A methionine and two nearby leucines sit on a helix of the target, the response receiver CheY from Geobacteraceae. With neighboring charged residues and loops, they form the site facing a 69-residue minibinder. Every structure here is computed, and every verdict on binding comes from a prediction of the interface, not a measurement.

Target sequence: MEPARNPAKSINILFVEDDRYARELIPLMISNKFPGVAIILADNGESGLELCRANEFDIVITDINMPDMDGIRMAGEIRGLKPDAKIIVMSGYSEKCYFDQLQDIGITDYILKPVDTKLLFLAIGKFIDQVMLKRHRPAVIN

Starting binder: SKEERERREKEEKLKRIISLFYPILKKNPKNYKKLFKALVPYAKKQVKGNPKAWKFAKKLLKKLKRELQ

This is the structural model for those sequences.
Amino acid sequence: MEPARNPAKSINILFVEDDRYARELIPLMISNKFPGVAIILADNGESGLELCRANEFDIVITDINMPDMDGIRMAGEIRGLKPDAKIIVMSGYSEKCYFDQLQDIGITDYILKPVDTKLLFLAIGKFIDQVMLKRHRPAVIN
Amino acid sequence: SKEERERREKEEKLKRIISLFYPILKKNPKNYKKLFKALVPYAKKQVKGNPKAWKFAKKLLKKLKRELQ
């Protein structure tokens, strides 16, 4: 079976994280695992939202515990702006009270810190596959 | 115990993170100092409040440093 013709565009990932060390290290792990993705960084929720308004992202990875903005609120606003965006949420503690709120806005990929790189890479890989499948759908017969 | 299980889970996650940086740092020797300087405080923050887990993480970071010099 032949692969799709002309996959012209990289996968664009927005990574939102206020901790500068995490913001420096985690994108390197992602780029090493998934060569060719484009990762754009935001260091707070407001700048993350502004980037989403101005740009198209296939995958958004966001910390839930940010001082300037409730990460659940941010995820909800991103879902409203970009209904098809694939969203992965990272959380520092067992914040099960947030799990129900995330499900209400259609977010099911929730990863506890310290980040489980197996789970993170599985979620990213799944979403990359979904995005690439959508881009390379065969022609509809009508 | 629950506390020991949670500690081992954090230790395993950190071990995987630190291990992923072996090939990354070998490929990028110019960036070694910068990346290692980020990795130490990152690891410390991930195990905040757990001295045993921090001792474990420090051993892994020392091993990484020796192998990349």
């Amino acid at each position: 079976m032949e692969p799709a013709r002309n996959p012209a565009k990289s996968i664009n990932i927005l990574f939102v994280e206020d901790d500068r060390y995490a913001r420096e290290l985690i994108p390197l792990m992602i780029s090493n695992k998934f060569p060719g993705v484009a990762i754009i960084l935001a260091d707070n929720g407001e700048s993350g939202l502004e980037l989403c308004r101005a740009n198209e992202f296939d995958i958004v990875i966001t910390d839930i515990n940010m001082p300037d903005m409730d990460g659940i609120r941010m995820a909800g606003e991103i879902r409203g702006l970009k209904p098809d965006a694939k969203i992965i949420v990272m959380s520092g503690y067992s914040e099960k009270c947030y799990f129900d709120q995330l499900q209400d806005i259609g977010i099911t990929d929730y990863i506890l810190k310290p980040v489980d790189t197996k789970l993170l890479f599985l979620a990213i890989g799944k979403f990359i596959d979904q995005v690439m499948l959508k881009r390379h759908r065969p022609a509809v017969i009508n | 115990s629950k506390e020991e299980r949670e500690r081992r889970e954090k230790e395993e996650k950190l071990k995987r993170i630190i291990s992923l940086f072996y090939p990354i740092l070998k490929k990028n020797p110019k960036n070694y100092k910068k990346l290692f300087k980020a990795l130490v405080p990152y690891a410390k923050k991930q195990v905040k409040g757990n001295p045993k887990a921090w001792k474990f993480a420090k051993k892994l970071l020392k091993k990484l440093k020796r192998e990349l010099q």

Each mutant is compared with the parent sequence, the best binder up to that point. Edits always refer to binder residues.

## Mutant 1: Ala43Phe/Asn50Lys

Does Ala43Phe/Asn50Lys improve or worsen binding to CheY?

Prediction: Neither; it looks neutral. Position 43 in the binder's second helix and position 50 in a loop make no lasting contact with CheY before or after, so the added ring and charge have no evident partner. Neither edit is kept.

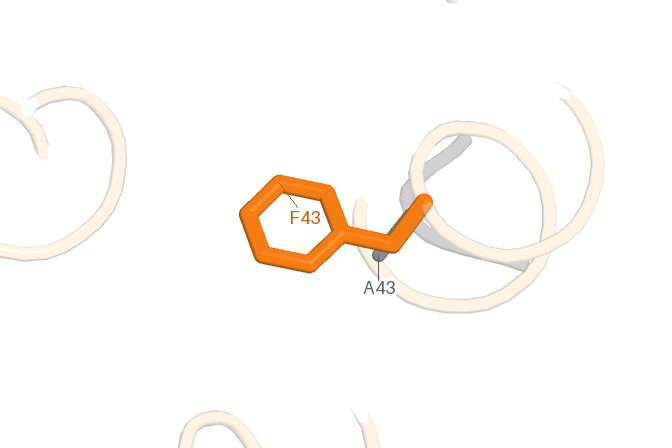
Ala43Phe, with the old side chain gray and the new one orange; target residues, blue in these close-ups, are too distant to appear. Throughout, dashed lines are the polar contacts of just the one model drawn; the description keeps to bonds found in a majority of the models.

## Mutant 2: Arg16His/Leu20Trp

Would Arg16His/Leu20Trp count as affinity maturation?

Prediction: No, it erodes affinity sharply. In the first helix, Arg16 forms a salt bridge with CheY's Asp116 and rests against Lys118, whereas histidine only grazes Thr117. Trp20 retains leucine's contacts with CheY's Met29, Thr117 and Phe121 and also reaches Lys33. Its large ring may fit poorly, but the edits cannot be judged separately, and both are dropped.

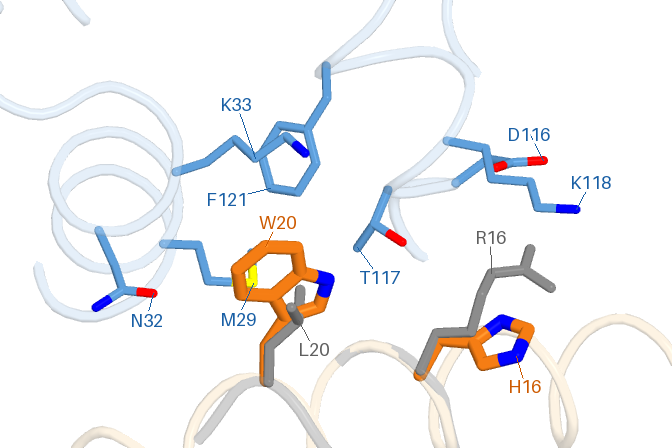
Arg16His/Leu20Trp beside CheY's Met29, Lys33, Asp116, Thr117, Lys118 and Phe121.

## Mutant 3: Arg16Tyr/Phe21Leu

Does the Arg16Tyr/Phe21Leu mutant bind more tightly than the parent sequence?

Prediction: No, far less tightly. Tyr16 trades the salt bridge for packing against CheY's Thr117, Lys118 and Phe121. Also in the first helix, Phe21 covers the target's hydrophobic Leu25, Leu28 and Met29, while leucine misses Leu28. The binder also loses contacts with CheY's Pro114 and Val115, suggesting that the helix sits differently. The pair is discarded.

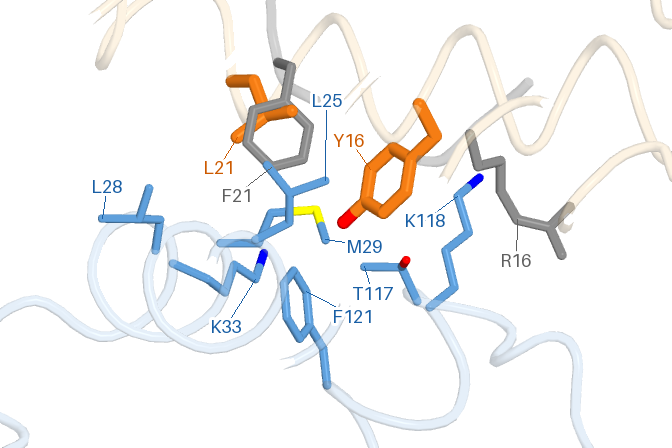
Arg16Tyr/Phe21Leu with CheY's Leu25, Leu28, Met29, Thr117, Lys118 and Phe121.

## Mutant 4: Lys13Trp/Phe21Ile

Is Lys13Trp/Phe21Ile a stronger binder, a weaker binder or no change?

Prediction: A much weaker binder. Lys13, in the first helix, lies against CheY's Pro114 and Asp116. Tryptophan keeps Pro114 and hydrogen-bonds to the Val115 backbone, but takes away a positive charge beside the aspartate. Ile21 touches only Met29 of the hydrophobic patch. Either edit could be responsible, and neither is kept.

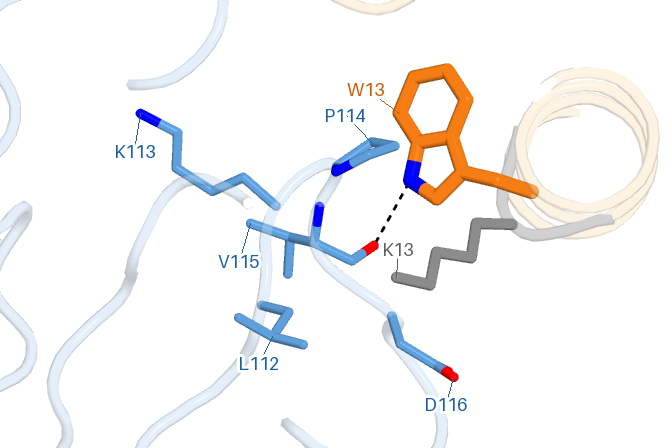
Lys13Trp beside the CheY segment from Leu112 to Asp116.

## Mutant 5: Ala38Tyr

Can you tell whether Ala38Tyr improves or worsens binding to CheY?

Prediction: It worsens binding. Ala38, in the second helix, sits against CheY's Tyr21 and Leu25. Tyrosine adds packing with the target's Arg20 and Glu24 and a hydrogen bond to Arg20, yet the binder's Ile17 loses CheY's Val115. The bulk may disturb the fit elsewhere, so more contacts need not mean a better interface. Alanine stays.

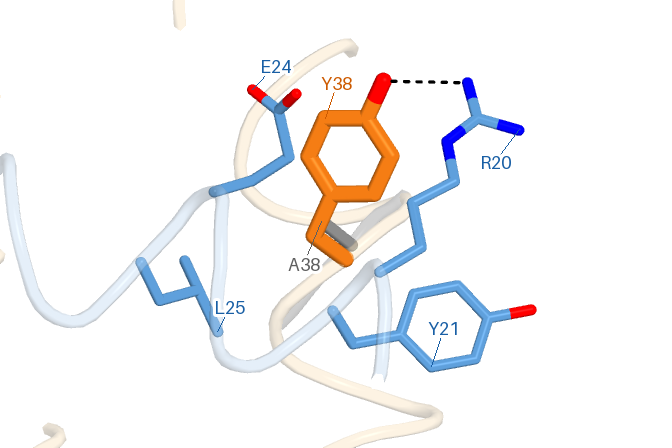
Ala38Tyr among CheY's Arg20, Tyr21, Glu24 and Leu25.

## Mutant 6: Ile24Arg/Tyr42Met

Is Ile24Arg/Tyr42Met an affinity-maturing change?

Prediction: No, affinity falls steeply. In the parent sequence, Ile24 of the first helix meets CheY's Asn32, and Tyr42 of the second covers its Tyr21, Ala22 and Leu25. The mutant cannot be placed reliably, so its contacts are unknown. Adding charge near a hydrophobic patch and removing a broad ring are both plausible costs. The edits are dropped.

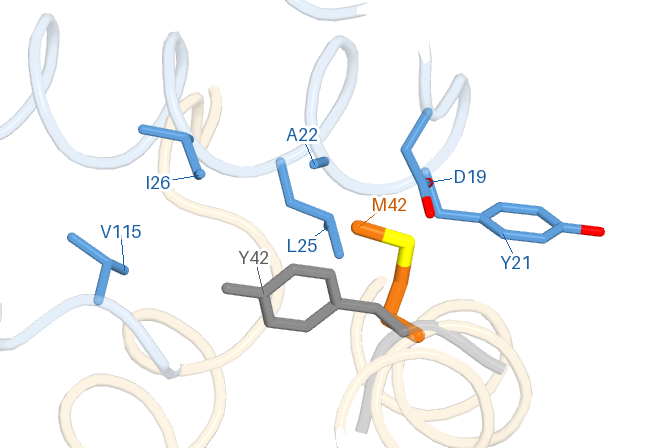
Tyr42Met, laid onto the parent sequence's pose, near CheY's Tyr21, Ala22 and Leu25.

## Mutant 7: Lys13Arg/Leu20Ile

Does Lys13Arg/Leu20Ile hold CheY more tightly than the parent sequence does?

Prediction: Yes, more tightly. Arg13 keeps lysine's packing and adds hydrogen bonds to the backbone of CheY's Lys113 and Pro114; its guanidinium group is well suited to exposed backbone carbonyls. Ile20 meets the same target residues as leucine, and the binder's Ile17 gains CheY's Pro114. The new bonds are an appealing explanation, though neither edit is tested alone. This mutant becomes the parent sequence.

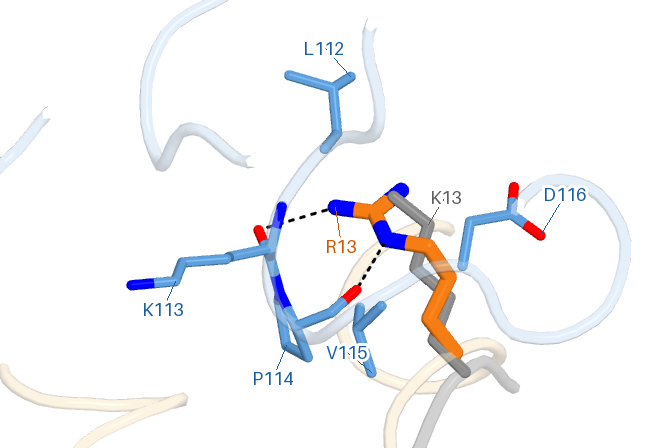
Lys13Arg beside CheY's Lys113, Pro114, Val115 and Asp116.

## Mutant 8: Phe21Ala/Leu35Arg

Where does Phe21Ala/Leu35Arg belong: stronger, weaker or unchanged?

Prediction: Much weaker. Phe21 and the second helix's Leu35 both lean on CheY's Leu28, with Phe21 also covering Leu25 and Met29. No trustworthy arrangement emerges for the mutant. Shrinking one side chain and charging the other probably leaves this greasy surface poorly matched. Neither edit is kept.

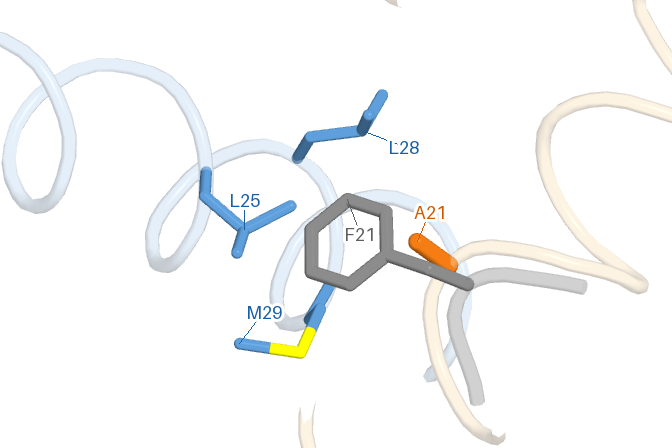
Phe21Ala opposite CheY's Leu25, Leu28 and Met29.

## Mutant 9: Arg13Glu

Does Arg13Glu help or hurt binding?

Prediction: It hurts. Glutamate gives up arginine's hydrogen bonds to the backbone of CheY's Lys113 and Pro114 and brings a negative charge close to Asp116. New hydrogen bonds to the target's Thr117 apparently do not compensate, and the binder's Lys10 and Ile17 both lose Pro114. Arginine stays.

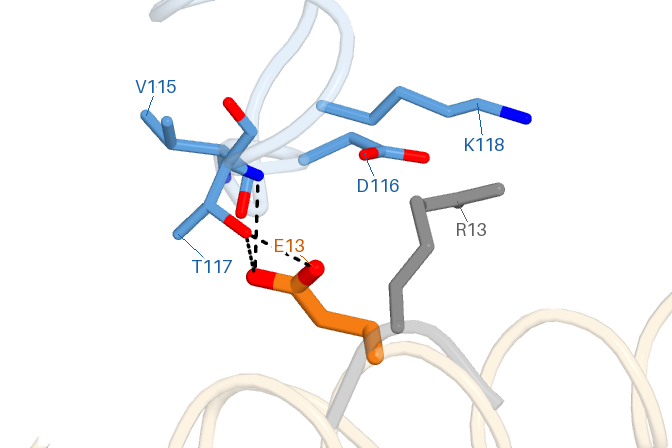
Arg13Glu, with the old binder laid onto the new pose, near CheY's Asp116 and Thr117.

## Mutant 10: Phe21Met

Would Phe21Met be considered affinity-maturing?

Prediction: Yes, it matures affinity. Methionine packs against CheY's Leu25 and Met29 but releases Leu28. Leu21 in mutant 3 has those same partners, so local contacts alone do not explain the gain. A flexible, unbranched chain may let the first helix settle better, since the binder's Glu6, Glu9 and Arg13 now reach CheY's Tyr93. Although the binder's Lys34 loses its salt bridge to the target's Glu24, this is the new parent sequence.

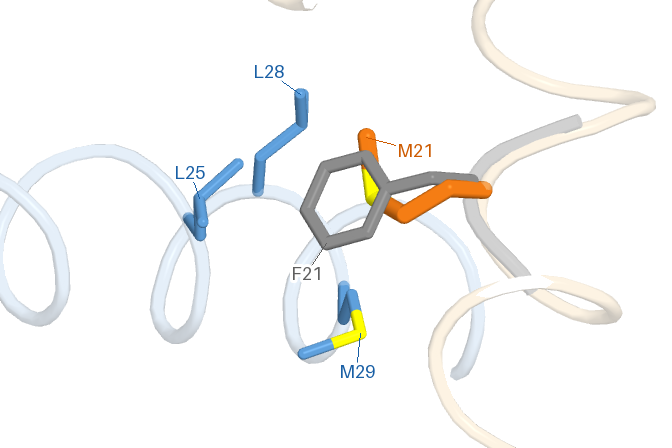
Phe21Met against CheY's Leu25, Leu28 and Met29.

## Mutant 11: Lys34Arg/Pro41His

Does the Lys34Arg/Pro41His mutant bind more tightly than the parent sequence?

Prediction: Yes, it binds more tightly. Both edits lie in the second helix. Arg34 restores the salt bridge with CheY's Glu24 and packs against it. His41 touches CheY's Tyr21 as proline does, and the binder's Ala38 regains its contact with that ring. Arginine's reach and the removal of a proline from a helix could each contribute. Both edits are carried forward.

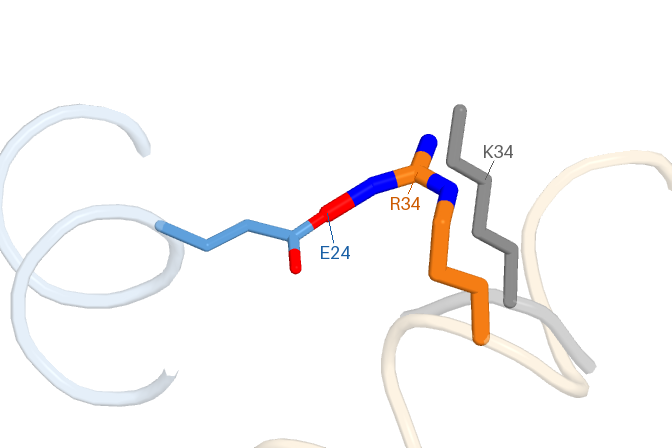
Lys34Arg beside CheY's Glu24.

## Mutant 12: Arg13Met/Ile24Gln

Is Arg13Met/Ile24Gln stronger, weaker or no different?

Prediction: Far weaker. Met13 still lies against CheY's Pro114 and Asp116, but cannot make arginine's hydrogen bonds to Tyr93 and the loop backbone. The binder's Glu6, Glu9 and Lys10 lose Tyr93 too. Gln24 hydrogen-bonds to CheY's Asn32 but gives up the packing that isoleucine now makes with Leu28, Met29 and Asn32. Either loss could matter, and the pair is dropped.

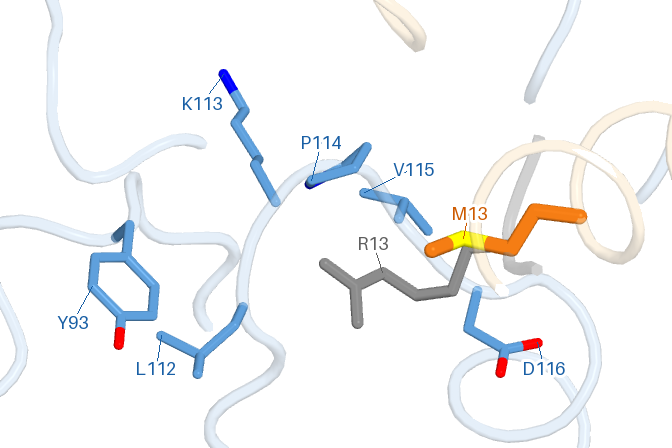
Arg13Met near CheY's Tyr93, Lys113, Pro114 and Asp116.

## Mutant 13: Arg16Asp/Lys37His

Does Arg16Asp/Lys37His improve or worsen binding?

Prediction: Neither; binding is about the same. Reversing the charge at position 16 swaps a salt bridge with CheY's Asp116 for one with Lys118. In the second helix, His37 removes a positive charge near the target's Arg20, and packs against and hydrogen-bonds to its Tyr21. These contacts bring no net gain, and the parent sequence stands.

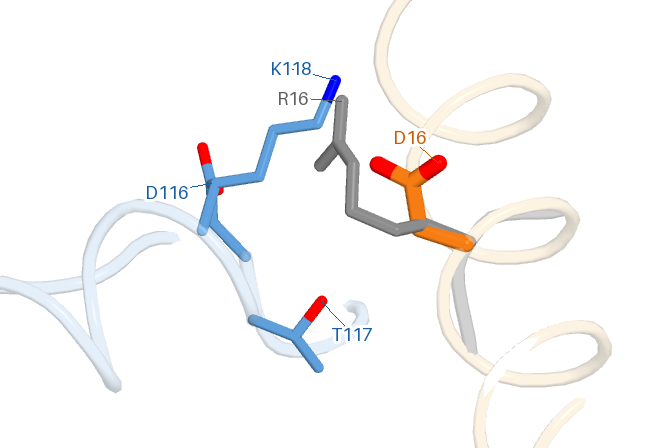
Arg16Asp facing CheY's Asp116, Thr117 and Lys118.

## Mutant 14: Lys37Arg

Does Lys37Arg mature affinity?

Prediction: No, affinity stays flat. Lysine sits near the like charge of CheY's Arg20, while arginine finds no stable partner. That apparent repulsion probably costs little, and the edit is not kept.

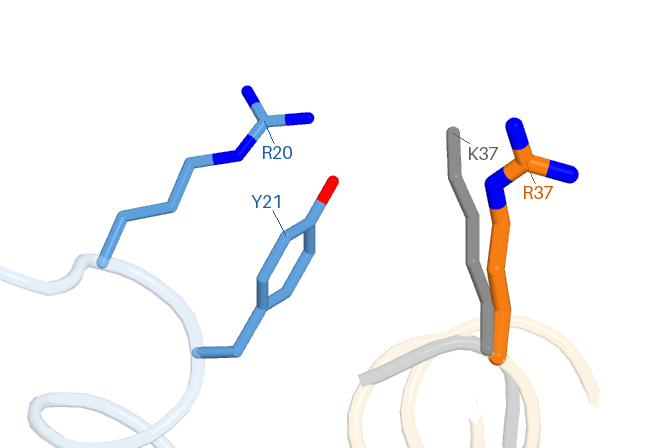
Lys37Arg near CheY's Arg20 and Tyr21.

## Mutant 15: Ile17Phe

Does the Ile17Phe mutant bind more tightly than the parent sequence?

Prediction: No, less tightly. Ile17, in the first helix, fits against CheY's Met29, Pro114 and Val115. Phenylalanine loses Pro114 while reaching Leu25, Ile26 and Thr117, and the binder's Glu6 and Glu9 lose CheY's Tyr93. The larger ring may shift the helix out of its favored position. Isoleucine stays.

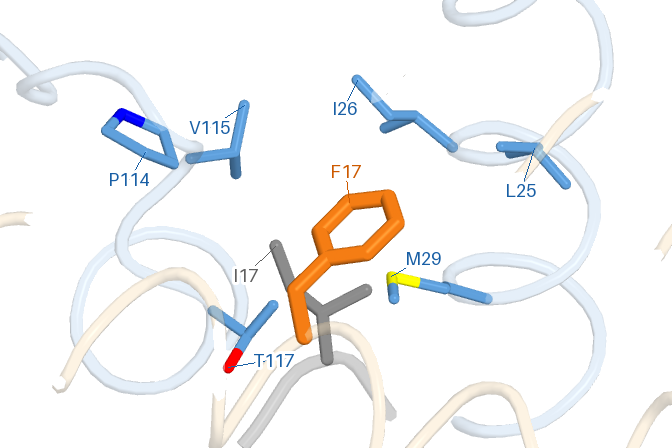
Ile17Phe among CheY's Leu25, Ile26, Met29, Pro114, Val115 and Thr117.

## Mutant 16: Glu9Ala/Arg16Asp

Which bin fits Glu9Ala/Arg16Asp: stronger, weaker or no change?

Prediction: No change. Alanine removes the hydrogen bond from position 9, in the first helix, to CheY's Tyr93, and Asp16 again pairs with the target's Lys118 instead of Asp116. Unless the effects cancel, the lost hydrogen bond seems dispensable. Neither edit is kept.

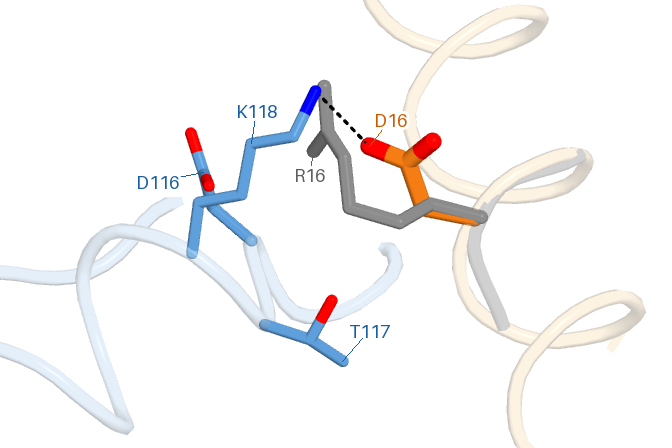
Arg16Asp beside CheY's Asp116, Thr117 and Lys118.

## Mutant 17: Arg16Met

Does Arg16Met strengthen or weaken binding?

Prediction: Neither; it looks neutral. Methionine forms no salt bridge and only brushes CheY's Thr117, so arginine's pairing with Asp116 seems to add little. This hints that the large losses with His16 and Tyr16 owe more to their rings or their companion edits than to the missing charge. The parent sequence is retained.

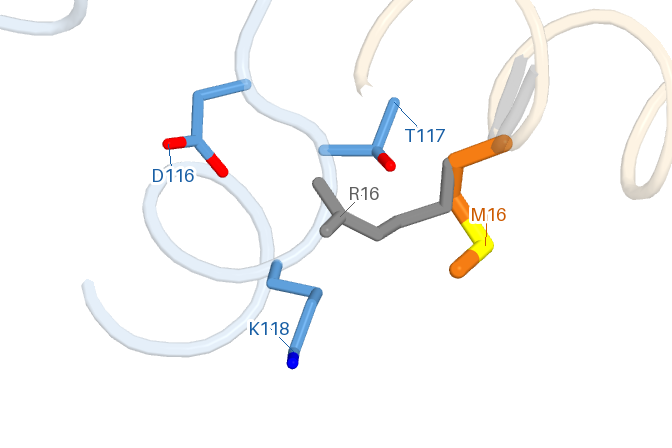
Arg16Met near CheY's Asp116, Thr117 and Lys118.

## What CheY wants from a binder

The best design is mutant 11, which carries Lys13Arg/Leu20Ile/Phe21Met/Lys34Arg/Pro41His. It has a confidently modelled interface and is predicted to bind far better than the starting binder.

Final binder: SKEERERREKEERLKRIISIMYPILKKNPKNYKRLFKALVHYAKKQVKGNPKAWKFAKKLLKKLKRELQ

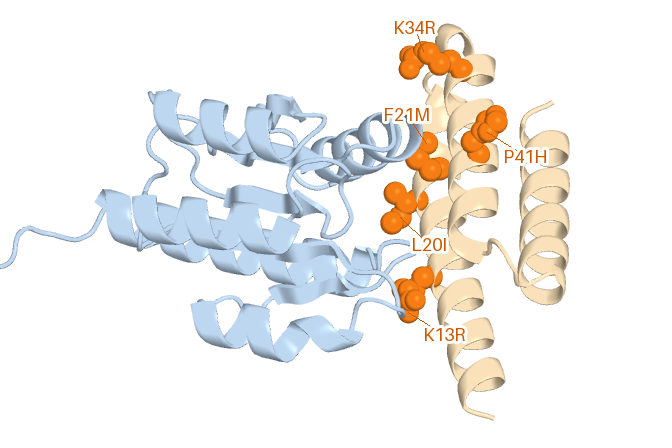
The final complex, with CheY pale blue, the binder pale orange and the side chains that differ from the start as orange spheres.

The predictions favor medium-sized hydrophobic side chains over CheY's Leu25, Leu28 and Met29, supplied by the binder's Ile17, Ile20, Met21, Ile24 and Leu35. Single edits support isoleucine at 17 and methionine at 21 over phenylalanine. Beside the target's Tyr21 and Leu25, small Ala38 fares better than tyrosine, and Tyr42 provides broad cover, though it is never changed alone.

Around that core, the predictions favor Arg13, which hydrogen-bonds to CheY's Tyr93 and the backbone of Lys113 and Pro114. They also favor Arg34, paired with the target's Glu24, together with His41 against its Tyr21. Binder positions 9, 16 and 37 tolerate several of the edits tried, with no predicted gain.

The predictions argue against a negative charge at 13 and large rings at 17 or 38. With less certainty, because the edits come in pairs, they also discourage tryptophan at 20, alanine or branched side chains at 21, and polar or charged replacements for Ile24 and Leu35.